The target is an HTH HARE-type domain-containing protein from Mycoplasmatota.

Target sequence: MTTKTMLDIAIATVSQDPSKEYSFYDIFDKVEEELKDSWVEKFVTPTTTYDKIRETKMGELHRLLTVDKRFEWVPAQNKWVARNI

Starting binder: STEERIKKLKEELSKSQKKLQKLRKEGSSEEELRELLEKGKNFQKEVKDALEEFKKNGDNPSEKELKLIESYAEMVKIFIISIKNEIEILKEQQ

Backbone model:
């Protein structure tokens, strides 16, 4: 049994069509769709709202997109494309 | 024009995002990150100003203008979130 990470989901998303440029939300919406239930279970408390957790997860995704070599940033469009190698 | 103004602002924001990417790769200080955060707040002010210009003129923005403003607002939001995340990471290392 394997557990998908945010990175796994992001890579899978941009790899669906390697010629396509993906916006941040094209990727994040997919990550959120797959992981939201886990985030709610693990991190939401009476004092920590889902909105705050979501912002934290957006920051984590953005960091992964900027540091992982499998993503190429397209600065003019602020979009991301899959990078082979 | 409003369209040209927003395009210019998006170019400036892109330069700031390049700086954030550089700081992430090379390491950063809290001072450098807070300087970028202040730039992010200025970009947010520009979003507010652009929207208020439409209210003043009494016209609804065109579909093209609305998409440009929404794109800029989205970029600014992500930029600010990312800087706050970097500041939190830096503080946790201490």
């Amino acid at each position: 049994m394997t557990t998908k990470t945010m990175l796994d989901i992001a890579i899978a998303t941009v790899s669906q069509d390697p010629s396509k440029e993906y916006s941040f939300y094209d990727i994040f919406d997919k990550v959120e769709e797959e992981l939201k239930d886990s985030w709610v279970e693990k991190f939401v408390t009476p004092t920590t709202t889902y909105d705050k957790i979501r912002e934290t997860k957006m920051g984590e995704l953005h960091r992964l997109l900027t540091v992982d070599k499998r993503f190429e940033w397209v600065p003019a469009q602020n979009k991301w494309v899959a990078r082979n190698i | 024009s409003t369209e040209e103004r927003i395009k210019k602002l998006k170019e400036e924001l892109s330069k700031s995002q390049k700086k954030l990417q550089k700081l992430r790769k090379e390491g950063s200080s809290e001072e450098e990150l807070r300087e970028l955060l202040e730039k992010g707040k200025n970009f947010q002010k520009e979003v507010k100003d652009a929207l208020e210009e439409f209210k003043k003129n009494g016209d609804n923005p065109s579909e093209k203008e609305l998409k440009l403003i929404e794109s800029y607002a989205e970029m600014v939001k992500i930029f600010i979130i990312s800087i706050k995340n970097e500041i939190e990471i830096l503080k946790e290392q201490q």

Every structure and every binding outcome here is a prediction computed from modelled complexes of target and binder, not a measurement.

## Lysine 18 to glutamate

Start on the binder's first helix, where Lys18 lies against the target's Trp73. Does lysine 18 to glutamate give this binder better affinity for the target than the parent has?

No, the predicted affinity is about equal, so the parent stays as it is. Glu18 still rests on Trp73, and nearby Gln17 picks up a contact with the target's His62. Reversing the charge changes little, perhaps because Trp73 offers no charge for either side chain to pair with.

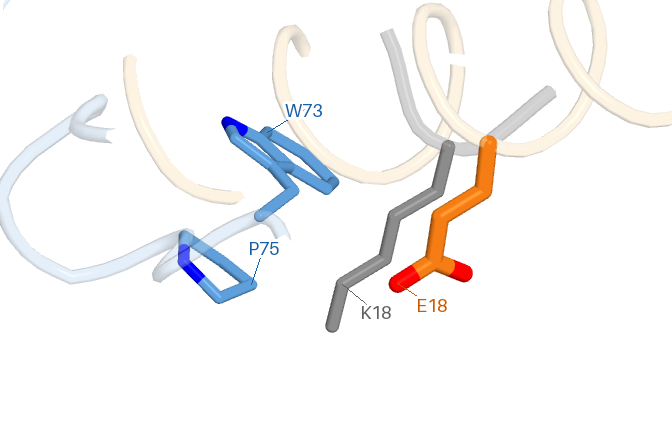
Lysine 18 to glutamate, with the old side chain in gray, the new one in orange, and the target's Trp73 and Pro75 in blue. Each close-up shows one of several predicted models, with close polar atoms joined by dashes; the text follows the consensus of the predictions, so the two can differ.

## Isoleucine 89 to arginine

Now move to the third helix. Ile89 sits at the rim of the interface, only grazing the target's Arg63. Is isoleucine 89 to arginine harmful or helpful to the complex?

Neither, by prediction: it is roughly neutral, and the parent is kept. Arg89 lies against Arg63 more fully, but that puts two positive charges close together, which may cancel the value of the extra contact. Elsewhere, Arg24 gains packing on the target's Thr66 while Gln21 loses its hydrogen bond to that residue's backbone.

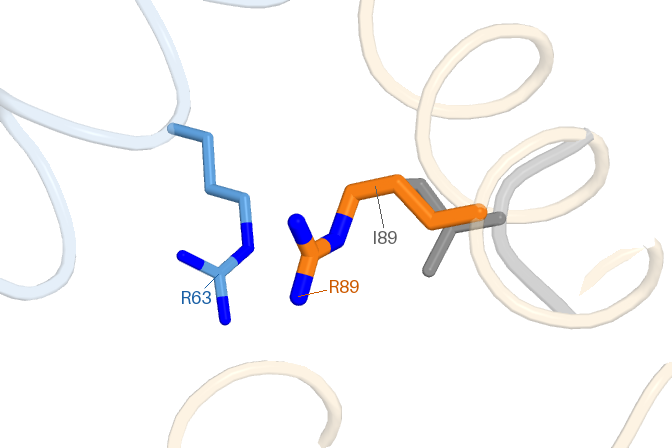
Isoleucine 89 to arginine, shown with the target's Arg63.

## Methionine 75 to threonine

Met75, also on the third helix, packs against the target's Asn78. Would you expect methionine 75 to threonine to help this binder engage the target?

No, predicted engagement seems unaffected, and the parent carries on unchanged. Thr75 forms a hydrogen bond with Asn78 in place of methionine's packing. One plausible reading is an even trade: a polar contact gained, a larger nonpolar surface given up.

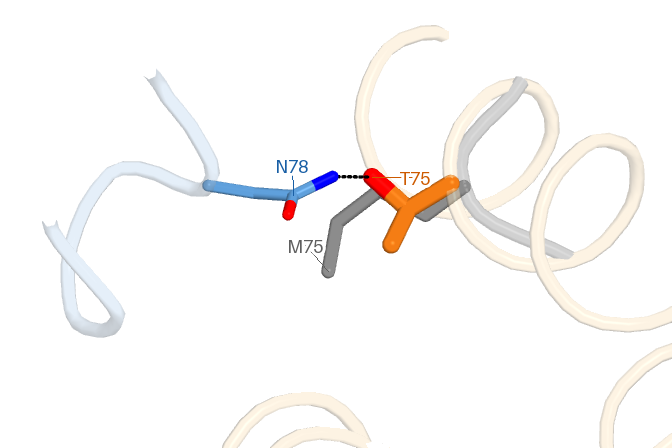
Methionine 75 to threonine, shown with the target's Asn78.

## Serine 82 to glutamate

Ser82 is a small residue on the third helix that both packs against the target's His62 and hydrogen-bonds to it. Any binding benefit from serine 82 to glutamate?

None. It is a serious liability, with binding predicted to be far worse, and the parent keeps its serine. The model can no longer place residue 82 against the target with confidence. The likely trouble is bulk and negative charge where a small, neutral side chain had fitted closely.

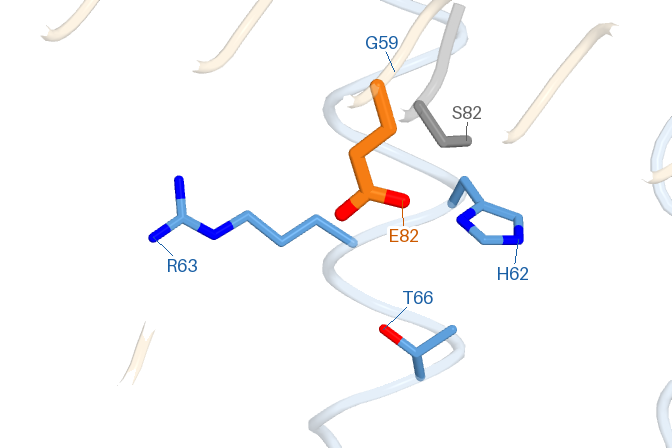
Serine 82 to glutamate, shown with the target's Gly59, His62, Arg63 and Thr66.

## Arginine 24 to tyrosine

Arg24, on the first helix, hydrogen-bonds to the target's His62 and Thr66 and packs on His62 and Arg63. It also brings its positive charge close to that of Arg63. Would you expect arginine 24 to tyrosine to loosen this binder's hold on the target?

No, it is predicted to tighten it, and by a large margin. This variant becomes the new parent. Tyr24 keeps a hydrogen bond to His62 and packs across His62, Arg63, Thr66 and Val67. An aromatic ring probably suits this mixed surface, and the clash of like charges is gone. Some contacts shift elsewhere too: Ser14 now touches Trp73, while Lys18 lets go of it.

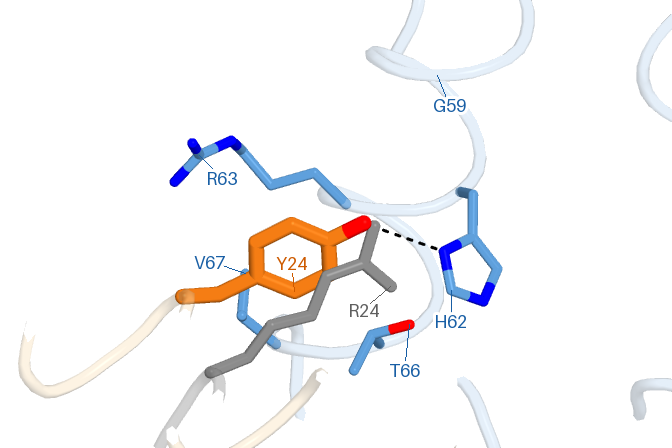
Arginine 24 to tyrosine, shown with the target's Gly59, His62, Arg63, Thr66 and Val67.

## Serine 14 to isoleucine, lysine 18 to aspartate, tyrosine 72 to asparagine

Three substitutions arrive together. In the parent, Ser14 packs on the target's Trp73, Lys18 has no steady partner, and Tyr72, on the third helix, packs on Asn78. What happens to binding if we go with all three?

It improves, according to the prediction, and the trio is carried forward. Ile14 covers both Trp73 and Pro75, Asp18 scarcely meets Trp73, and Asn72 has no steady target contact. The broader nonpolar contact at position 14 is a reasonable explanation, but the three were never separated, so none can claim the credit.

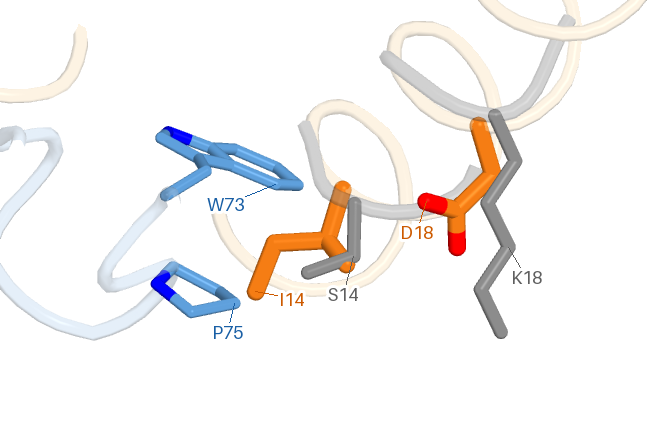
Serine 14 to isoleucine and lysine 18 to aspartate, shown with the target's Trp73 and Pro75.

## Lysine 25 to leucine

Next to Tyr24 on the first helix, Lys25 lays its long side chain on the target's Val67. Does lysine 25 to leucine give this binder better affinity than the parent has?

Yes, better affinity is predicted, and Leu25 joins the parent. The listed contact is the same, packing on Val67. What differs is the chemistry: a wholly nonpolar side chain probably suits valine better than one ending in a charge.

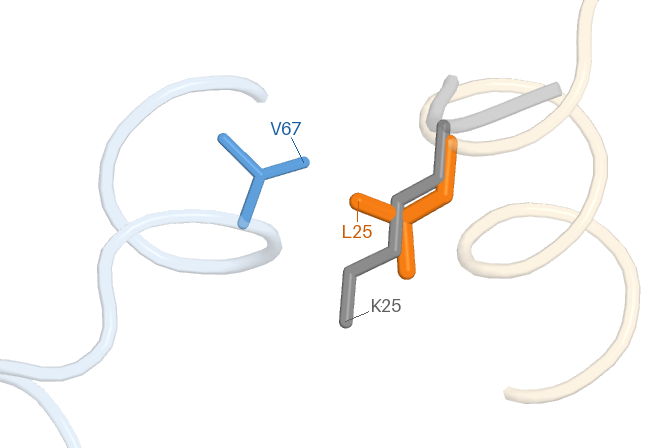
Lysine 25 to leucine, shown with the target's Val67.

## Glutamate 86 to aspartate

Glu86, on the third helix, forms a salt bridge with the target's Arg63. Aspartate carries the same charge on a shorter side chain. Is glutamate 86 to aspartate harmful or helpful?

Harmful, the model predicts, so glutamate stays in the parent. Asp86 still forms the salt bridge, yet Tyr24 loses its hydrogen bond to His62. Perhaps the shorter acid reaches Arg63 only at some cost to its surroundings, though the contacts alone don't settle it.

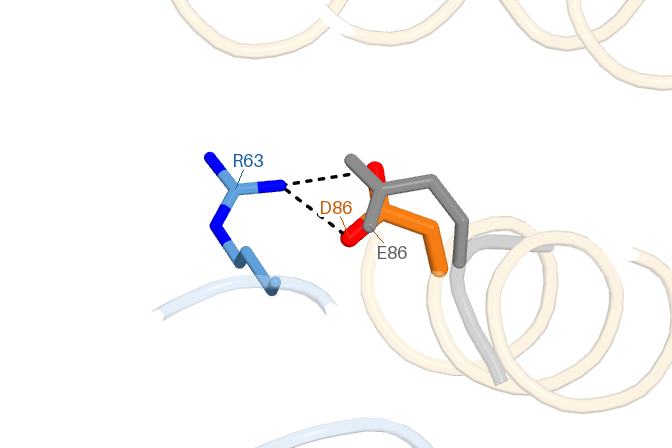
Glutamate 86 to aspartate, shown with the target's Arg63.

## Isoleucine 78 to lysine, isoleucine 81 to threonine, glutamate 86 to asparagine

This set falls entirely on the third helix. Ile78 packs on the target's Phe24, Tyr25 and His62, Ile81 packs on Glu55 and Met58, and Glu86 holds its salt bridge with Arg63. Would you expect the three changes to help this binder engage the target?

No, they should hinder engagement badly; the prediction is far worse, and the parent is retained. None of the three new residues is placed confidently against the target. Together they remove nonpolar surface and a charge partner, a likely cause, but the damage can't be divided among them.

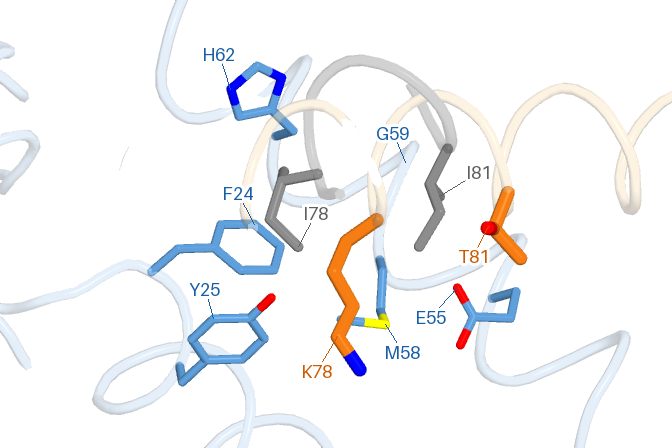
Isoleucine 78 to lysine and isoleucine 81 to threonine, shown with the target's Phe24, Tyr25, Glu55, Met58, Gly59 and His62.

## Aspartate 18 to alanine, leucine 25 to phenylalanine, glutamate 74 to lysine

In the parent, Asp18 just brushes the target's Trp73, Leu25 packs on Val67, and Glu74, on the third helix, packs on Tyr25. Any binding benefit from changing all three?

None; the combination is a predicted liability, and the parent stands. That may surprise you, because the new residues make more contacts. Ala18 packs on Trp73, Phe25 reaches Thr66 as well as Val67, and Lys74 adds a hydrogen bond from its backbone to Tyr25. Meanwhile, Gln17 and Gln21 lose their hydrogen bonds to Thr66, and Tyr24 loses Val67. Phenylalanine's extra bulk may crowd these neighbors, but nothing here isolates it.

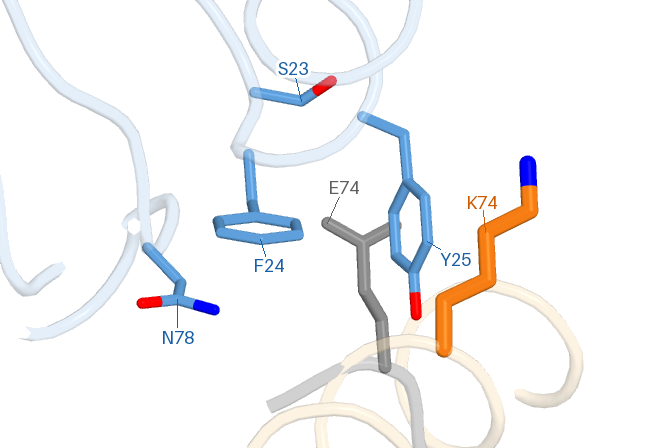
Glutamate 74 to lysine, shown with the target's Ser23, Phe24, Tyr25 and Asn78.

## Isoleucine 14 to glutamate, leucine 20 to valine, glutamate 74 to lysine

Ile14 packs on the target's Trp73 and Pro75, Leu20 lightly touches His62, and Glu74 packs on Tyr25. Would you expect this trio to loosen the binder's hold?

Yes, it loosens greatly in the prediction, and the parent is left alone. Glu14 keeps Pro75 but loses Trp73, while Val20 and Lys74 hold much the same contacts as before. On the third helix, Ser82 stops packing on His62 and Asn85 leaves Gly59. A charge replacing nonpolar surface beside Trp73 is a sensible suspect, not a proven one.

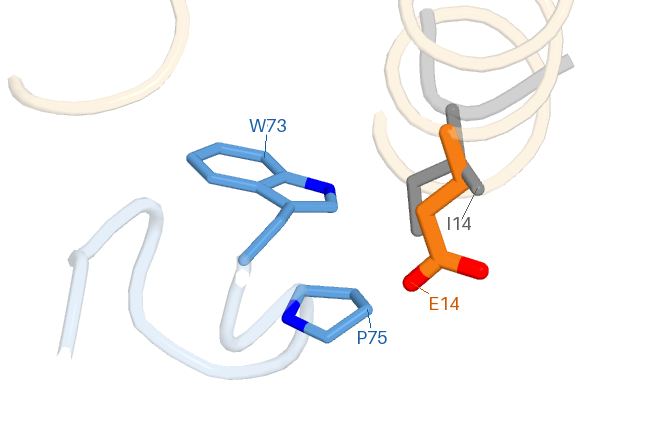
Isoleucine 14 to glutamate, shown with the target's Trp73 and Pro75.

## Glutamine 17 to histidine

Gln17, on the first helix, hydrogen-bonds to the target's His62 and Thr66 and packs on Trp73. What happens to binding if we go with glutamine 17 to histidine?

Nothing much: binding is predicted to be roughly unchanged, and glutamine remains. His17 keeps the hydrogen bond to His62 and packs on His62, Thr66 and Trp73. The added packing may simply offset the lost hydrogen bond to Thr66.

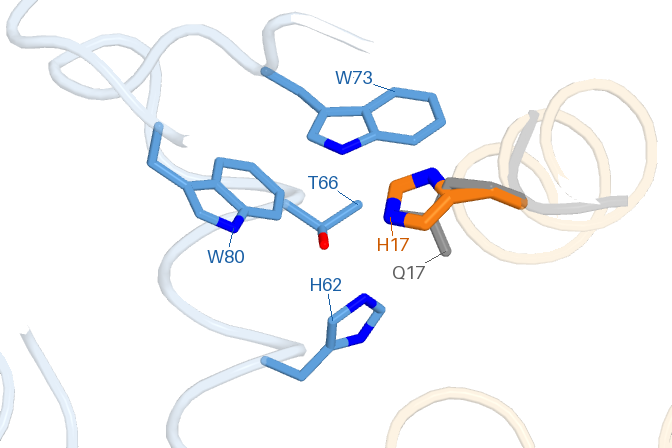
Glutamine 17 to histidine, shown with the target's His62, Thr66, Trp73 and Trp80.

## Asparagine 85 to tyrosine

Asn85, on the third helix, packs on the target's Thr56 and Gly59. Does asparagine 85 to tyrosine give better affinity than the parent has?

No, about equal affinity is predicted, and the parent is unchanged. Tyr85 keeps both contacts and adds Glu60, while the binder's Glu88 gains a salt bridge with the target's Lys52. The site evidently tolerates a large ring, but the contacts don't explain why the additions bring no gain.

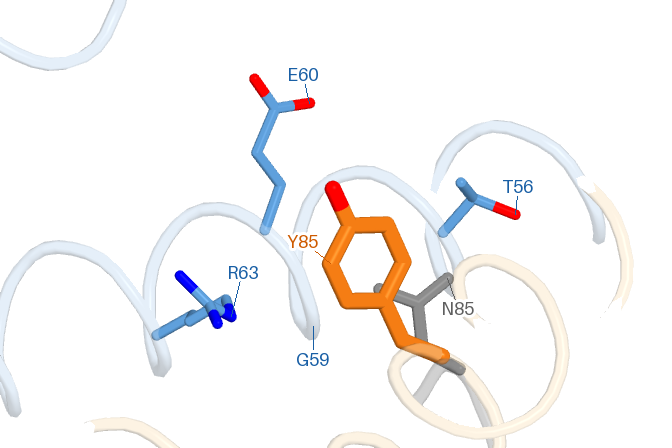
Asparagine 85 to tyrosine, shown with the target's Thr56, Gly59, Glu60 and Arg63.

## Isoleucine 89 to leucine

Back to position 89, where Ile89 now has no steady contact with the target. Is isoleucine 89 to leucine harmful or helpful?

Neither; the prediction is roughly neutral, and isoleucine stays. Leu89 makes no steady target contact either, although Glu88 again pairs with Lys52. Swapping one nonpolar residue for another of the same size, away from the target, gives little reason for change.

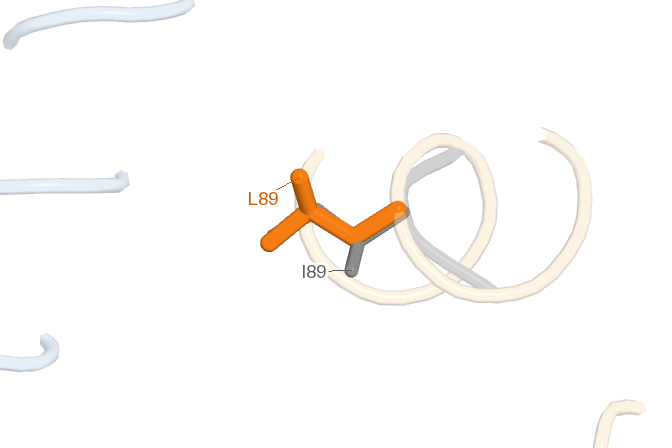
Isoleucine 89 to leucine, with no target residue close enough to be drawn.

## Tyrosine 24 to valine, lysine 77 to arginine, glutamate 86 to aspartate

Tyr24 hydrogen-bonds to the target's His62 and packs on Arg63, Thr66 and Val67. Lys77 grazes Tyr25, and Glu86 pairs with Arg63. Would you expect these three substitutions to help the binder engage the target?

No, they should hinder it severely, with a far worse prediction, so the parent persists. Val24 still packs on Arg63 and Thr66 but loses His62 and Val67. Arg77 and Asp86 keep their predecessors' contacts. Aspartate 86 was already predicted to be harmful alone; losing tyrosine's ring and hydroxyl may add to that, though its share is not isolated here.

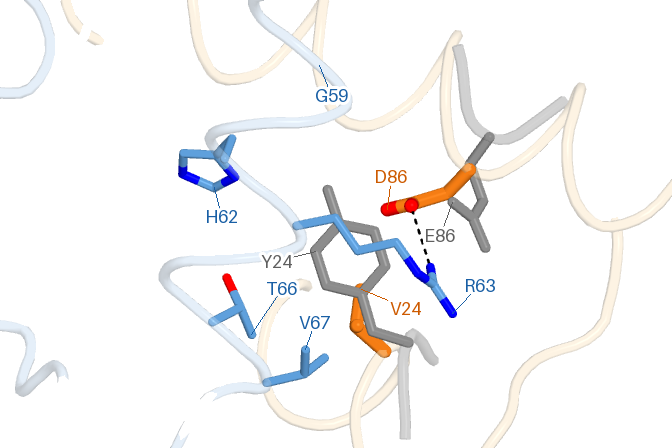
Tyrosine 24 to valine and glutamate 86 to aspartate, shown with the target's Gly59, His62, Arg63, Thr66 and Val67.

## Tyrosine 24 to glutamate

Here position 24 changes alone, from the same tyrosine with the same contacts. Any binding benefit from tyrosine 24 to glutamate?

None; it is a predicted liability, and tyrosine keeps its place. Glu24 hydrogen-bonds to Thr66 and packs on it, but contacts with His62, Arg63 and Val67 disappear. A smaller, charged side chain probably can't replace the broad face of an aromatic ring.

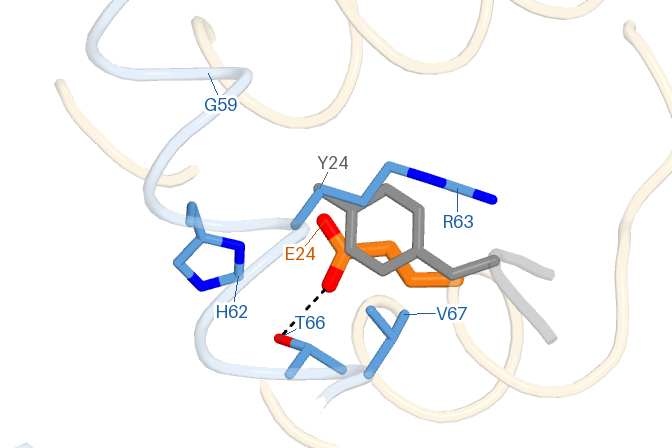
Tyrosine 24 to glutamate, shown with the target's Gly59, His62, Arg63, Thr66 and Val67.

## The best design

The overall best is the parent that took on leucine 25. It differs from the starting binder by Ile14, Asp18, Tyr24, Leu25 and Asn72, and is predicted to bind far better.

Final binder: STEERIKKLKEELIKSQDKLQKLYLEGSSEEELRELLEKGKNFQKEVKDALEEFKKNGDNPSEKELKLIESNAEMVKIFIISIKNEIEILKEQQ

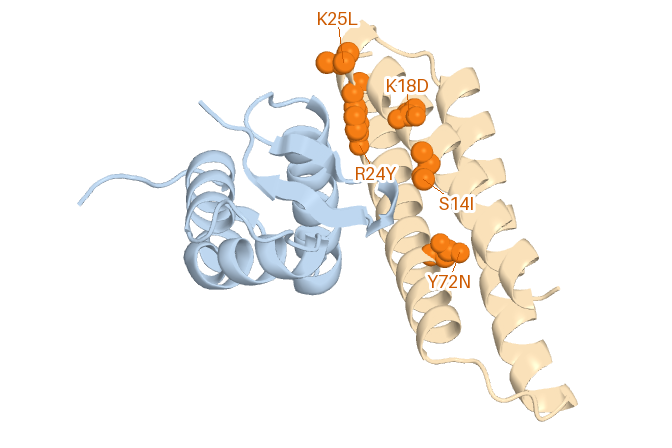
The whole final complex, with the target in pale blue, the binder in pale orange, and the side chains that differ from the start as orange spheres.

## What this target wants from a binder

The predictions favor a binder that lays two helices on the target, each with its own work. On the first, position 24 matters most clearly: tyrosine is favored over arginine and glutamate in single changes, serving His62, Arg63, Thr66 and Val67 together. Position 25 favors leucine over lysine beside Val67; phenylalanine there appeared only in a losing set. Position 14 probably wants a nonpolar side chain against Trp73 and Pro75, though isoleucine was never tested alone.

On the third helix, keep position 82 small, since serine fits against His62 and glutamate does not. Keep glutamate at 86 for Arg63, because even aspartate is predicted to be weaker. Isoleucines at 78 and 81 look worth keeping for their nonpolar contacts, but they were changed only together and alongside position 86.

Positions 17, 75, 85 and 89 tolerated the single changes tried, as did 18 in the starting binder, so they offer room to vary. Above all, avoid placing charge or bulk where a close-fitting side chain already works, and don't assume that more contacts mean a stronger predicted hold.